Designing a minibinder against an Inovirus Gp2 family protein

The starting design is a 64-residue helical minibinder. Its target is an Inovirus Gp2 family protein from Gammaproteobacteria, possibly just one domain of it.

Target sequence: MKIKNKNQQAIVEWVNNSKTKFNYAATLTFPNDTSSQEQAKKICNQFCNFYNSELGYKNYKRKVIHDKTKAAAIYASLEGDGQVQDYHYHLALYKPENIPDWKFELLVKDCWKRATFSGFCKTDVKPMTSIGWTTYITKQVSSTNTDSLDEINTNIH

Starting design: DRRRRRNRRLALFFFRQILSFLRVNGRDNPAFRRRVRRAYRRFLRGEISLAELIRAFARIQKAA

The binder rests on the target through its first and third helices. The first runs from the target's acidic D147 and E151, past W14, to H66, K68 and T69. The third lies along the target helix carrying N7, A10, I11, E13 and W14. All structures and outcomes here are computed, with no experiment behind them. Each round makes one change to the best design so far and is compared with that design.

Q: What happens with Q61M, in the binder's third helix?

A: The prediction is about level, so the starting design stays. Glutamine lies against the target's W14 and N17 and hydrogen-bonds to the W14 backbone. Methionine gives up that bond but keeps both neighbors and reaches S18, apparently an even trade.

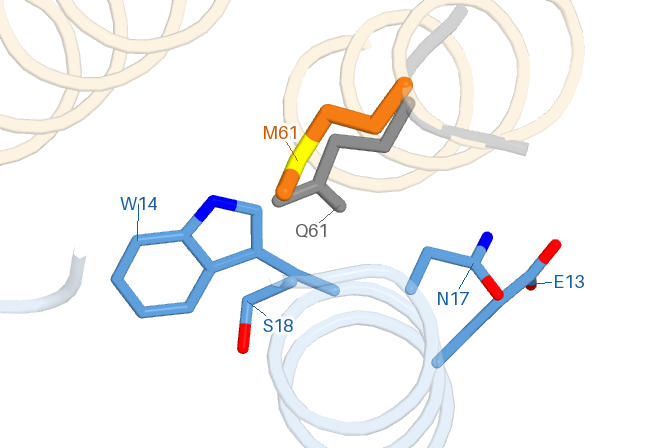
Q61M beside target E13, W14, N17 and S18, with the old side chain gray, the new one orange and target residues blue. Here and below, any dashes link polar atoms that lie close in one sampled model; a bond that most other predictions lack is treated as absent in the text.

Q: How does I54Q fare, in the same helix?

A: It ranks far lower. Isoleucine sits against the target's A10 and I11, while the glutamine variant cannot be placed reliably on the target. This nonpolar patch probably offers an amide little in return for shedding its water.

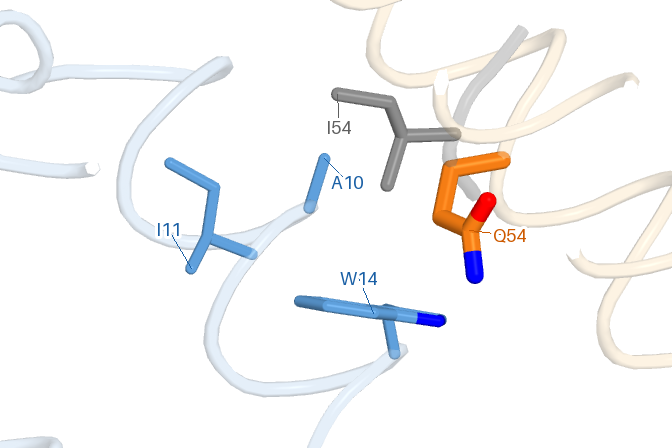
I54Q with target A10, I11 and W14.

Q: What about L50F, one turn earlier?

A: It comes out behind in the prediction. Leucine only grazes the target's N7, whereas phenylalanine presses against N7 and I11. However, the backbone of binder A51 loses its hydrogen bond to target N7, so the added bulk may disturb the local fit.

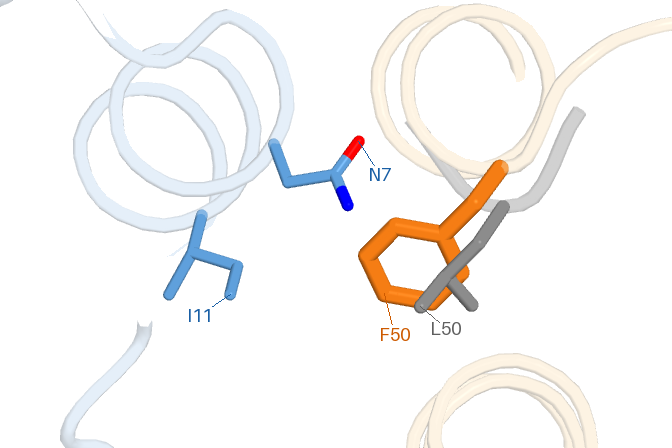
L50F with target N7 and I11.

Q: What does R3Q do, near the start of the first helix?

A: It ranks higher and is carried forward. Arginine has no lasting contact, and glutamine merely brushes the target's T146. Elsewhere, binder L10 gains contact with target L149, binder I18 meets target W14, and binder Q17 hydrogen-bonds to the target's I156 backbone. Removing a charge from this arginine-rich stretch may help the helix settle, though that is an inference.

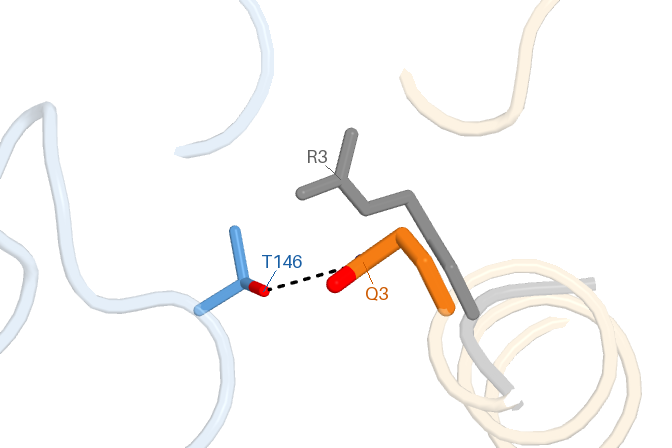
R3Q with target T146.

Q: How does Q17R compare, midway along that helix?

A: Predicted binding is much weaker. Glutamine touches the target's W14 and bonds to the I156 backbone. Arginine keeps touching W14 and bonds to the T154 backbone instead, but brings its positive charge close to the target's K68. Repulsion is a plausible cause.

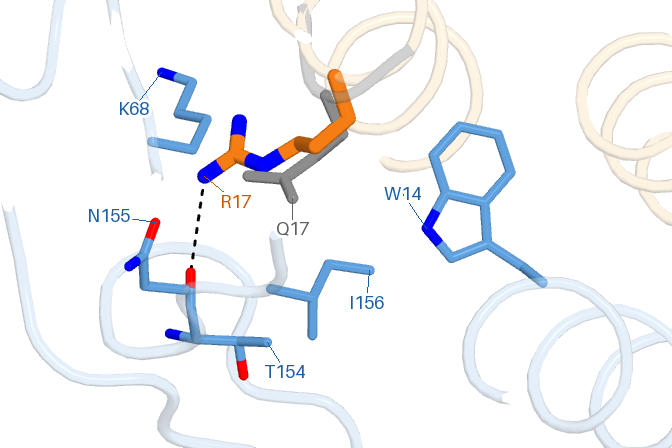
Q17R with target W14, K68, T154, N155 and I156.

Q: Where does L10Y, also in the first helix, land?

A: It ranks lower. Leucine nestles against the target's L149 and E151. Tyrosine adds hydrogen bonds to the target backbone at T146, D147 and L149, but binder R6 loses its own bond to L149 and its salt bridge with E151. The new bonds seem to come at a neighbor's expense.

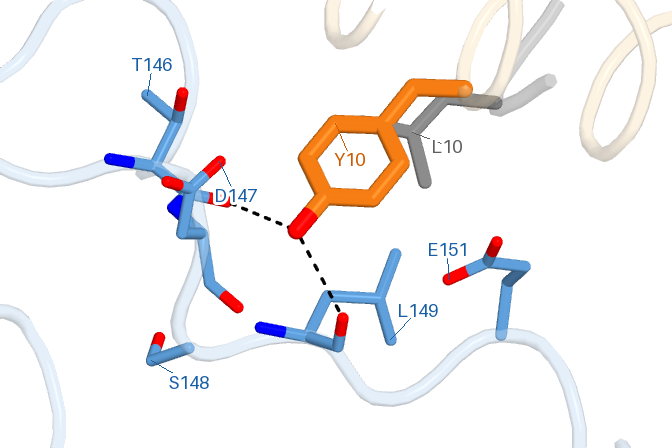
L10Y with target T146, D147, S148, L149 and E151.

Q: What follows from F14H, one turn further on?

A: Predicted binding is weaker. Phenylalanine touches the target's W14 and L149, while histidine keeps only W14. Binder I54 also loses contact with target I11. A smaller, more polar ring probably fills this hydrophobic site less well.

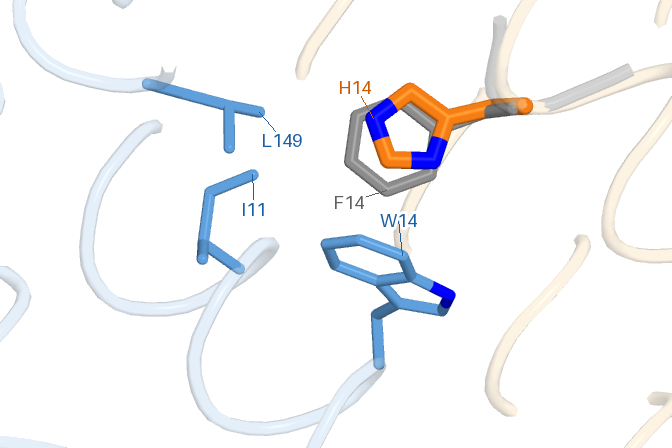
F14H with target I11, W14 and L149.

Q: What is the effect of V24L, late in the first helix?

A: It falls far behind in the prediction. Valine rests on the target's T69, but leucine only skims D67 and T69, and binder R23 loses its hydrogen bond to the target's H66 backbone. The compact valine appears to let this end sit closer.

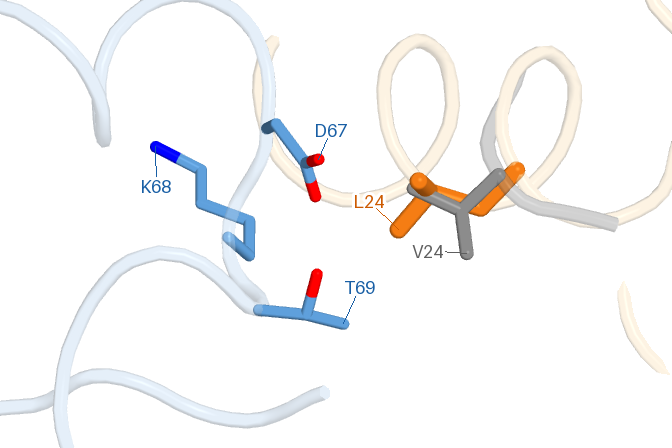
V24L with target D67, K68 and T69.

Q: And F13L, back toward the middle of that helix?

A: The design ranks much lower. Phenylalanine spans the target's E151 and T154, whereas leucine reaches only E151. Binder L10 and F14 both lose target L149 as well, suggesting that the broad ring helps seat this whole stretch.

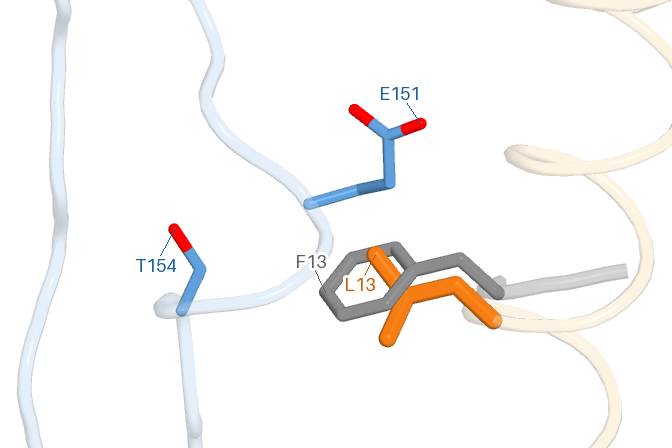
F13L with target E151 and T154.

Q: How does L50I do, in the third helix?

A: It ranks lower. Both side chains make only glancing contact with the target's N7, so the local contacts do not explain the result. Farther away, binder L10 loses target L149, and binder R6 loses a bond to the target's T146 backbone.

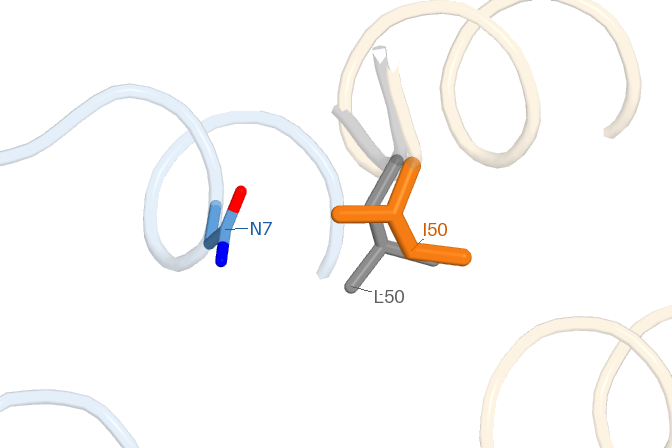
L50I with target N7.

Q: What comes of R55P, in the middle of that helix?

A: It comes out behind in the prediction. Arginine lies over the target's A10 and forms a salt bridge with E13. Proline hardly reaches A10 and has no charge to offer. The lost bridge is a likely cost, and proline also tends to distort helices.

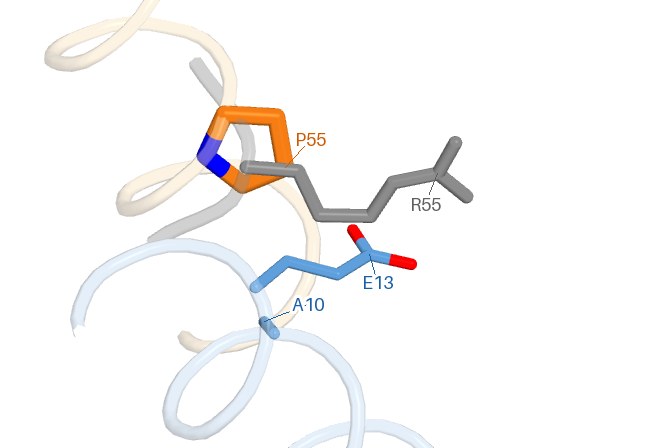
R55P with target A10 and E13.

Q: What does I54F do next door?

A: Predicted binding is far weaker. Isoleucine's fit against the target's A10 and I11 gives way to a model with no dependable binding position. Since glutamine also fares badly here, the site seems to need both nonpolar character and a compact shape.

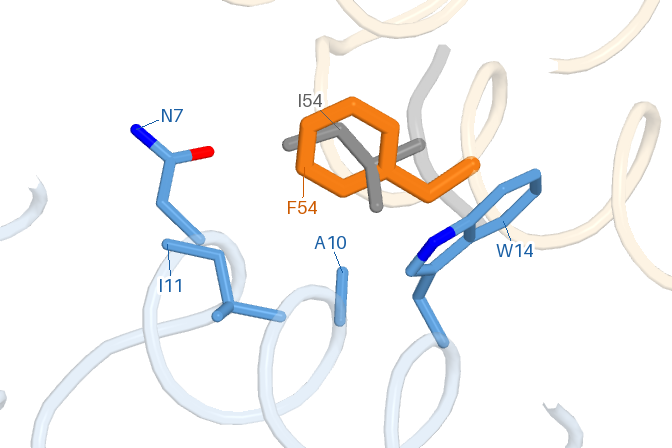
I54F with target N7, A10, I11 and W14.

Q: Where does Q17V, in the first helix, place?

A: It ranks about the same and is not kept. Valine cannot make glutamine's hydrogen bond to the target's I156 backbone, but it touches both W14 and I156. That bond looks replaceable, which suggests that arginine's trouble here is its charge or length.

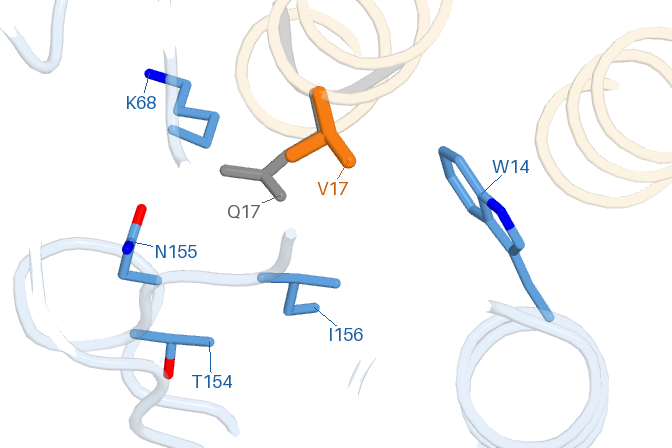
Q17V with target W14, K68, T154, N155 and I156.

Q: How does F14N turn out, in the same helix?

A: It ranks far lower. Phenylalanine sits against the target's W14 and L149, while with asparagine the prediction finds no convincing arrangement of the pair. Together with histidine, this suggests that the cost grows as the side chain gets smaller and more polar.

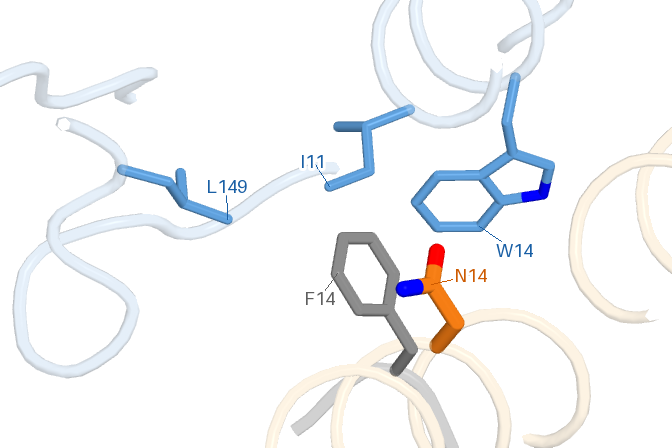
F14N with target I11, W14 and L149.

Q: What about R55E, in the third helix?

A: Predicted binding is much weaker. Glutamate keeps arginine's contact with the target's A10 but loses the salt bridge to E13. Placing an acid near that acid may explain why it does even worse than uncharged proline.

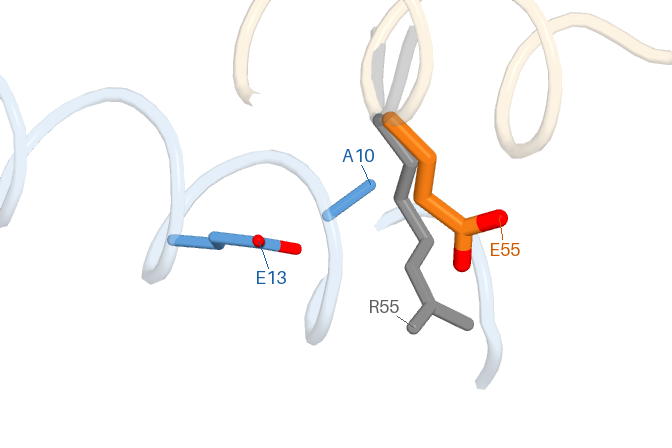
R55E with target A10 and E13.

Q: How does F57Q fare, two residues along?

A: It falls behind in the prediction. Phenylalanine leans on the target's W14, whereas glutamine makes no consistent contact, and binder I18 and Q61 lose their side-on contact with W14 too. The ring may help organize the binder's surface around the tryptophan.

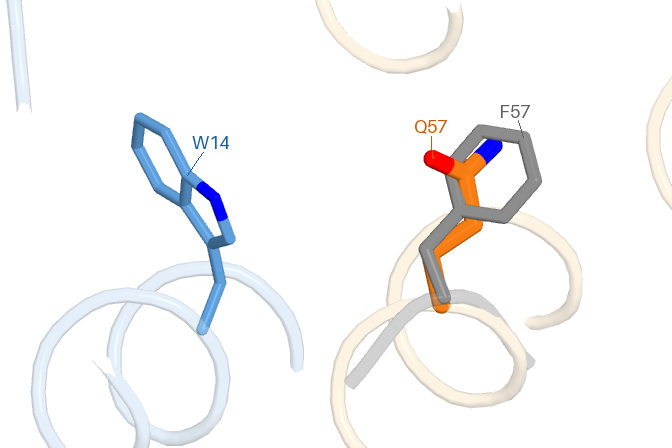
F57Q with target W14.

Q: What happens with I18T, in the first helix?

A: It comes out ahead in the prediction and joins R3Q in the best design so far. Isoleucine simply touches the target's W14, while threonine hydrogen-bonds to it. Binder I54 gains contact with W14 as binder F57 loses it. Threonine keeps a branched shape and adds a hydroxyl, which plausibly suits the NH of the tryptophan ring.

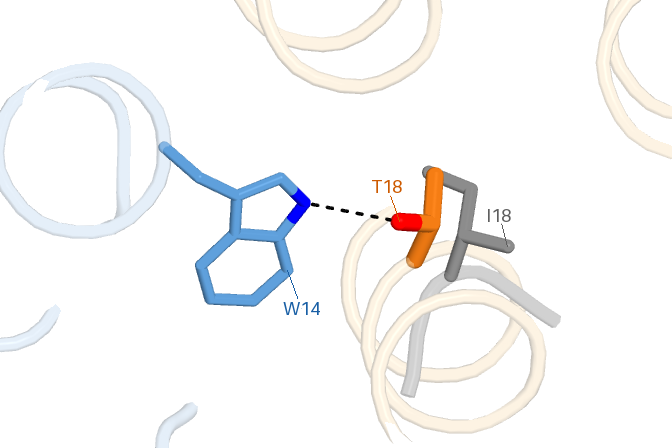
I18T with target W14.

Q: What is the result of S20A, just beyond it?

A: It ranks lower. Serine touches the target's K68 and hydrogen-bonds to its backbone, while alanine keeps only the touch. Binder R23 also loses its bond to the target's H66 backbone, so the hydroxyl may help hold this end in place.

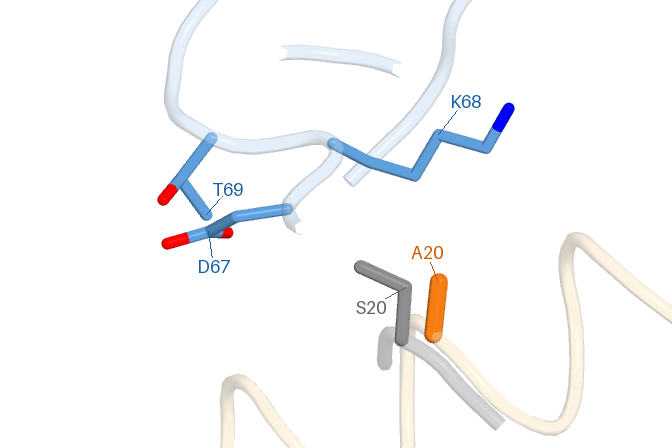
S20A with target D67, K68 and T69.

Q: What does Q61M do now that the binder carries R3Q and I18T?

A: Predicted binding is again essentially unchanged, and glutamine stays. As before, methionine exchanges the hydrogen bond to the target's W14 backbone for contact with S18, while still touching W14 and N17.

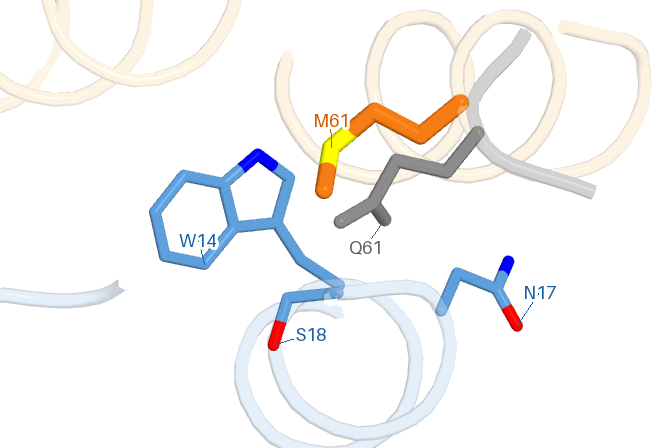
Q61M with target W14, N17 and S18.

The best design overall carries R3Q and I18T. It ranks far higher than the starting design, and its interface is predicted with confidence.

Final design: DRQRRRNRRLALFFFRQTLSFLRVNGRDNPAFRRRVRRAYRRFLRGEISLAELIRAFARIQKAA

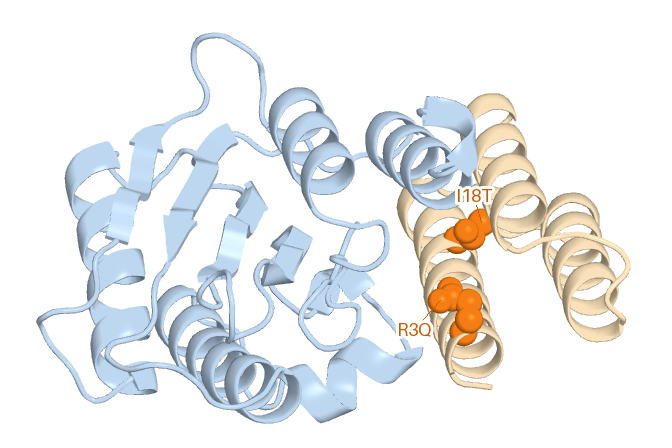
The whole final complex, with the target pale blue, the binder pale orange and the side chains that differ from the start as orange spheres.

What the predictions favor against this target is a closely fitted nonpolar center around its I11, W14 and L149. On the binder, that means phenylalanine at 14 and compact isoleucine at 54, supported by leucine at 10 and 50 and phenylalanine at 13 and 57. Threonine at 18 adds a hydrogen bond to the target's W14.

Around that center, the predictions favor binder R55 opposite target E13, and small residues facing the target's K68 and T69: serine at 20 and valine at 24. Binder R6 and R9 pair with the acidic patch at target D147 and E151, though neither is varied here. Glutamine is preferred to arginine at binder position 3, while 17 accepts glutamine or valine and 61 accepts glutamine or methionine.

The predictions argue against polar replacements at binder positions 14, 54 and 57, extra bulk at 10, 24, 50 and 54, a smaller side chain at 13, and proline at 55. They also disfavor placing like charges together, whether arginine at binder 17 beside target K68 or glutamate at binder 55 near target E13.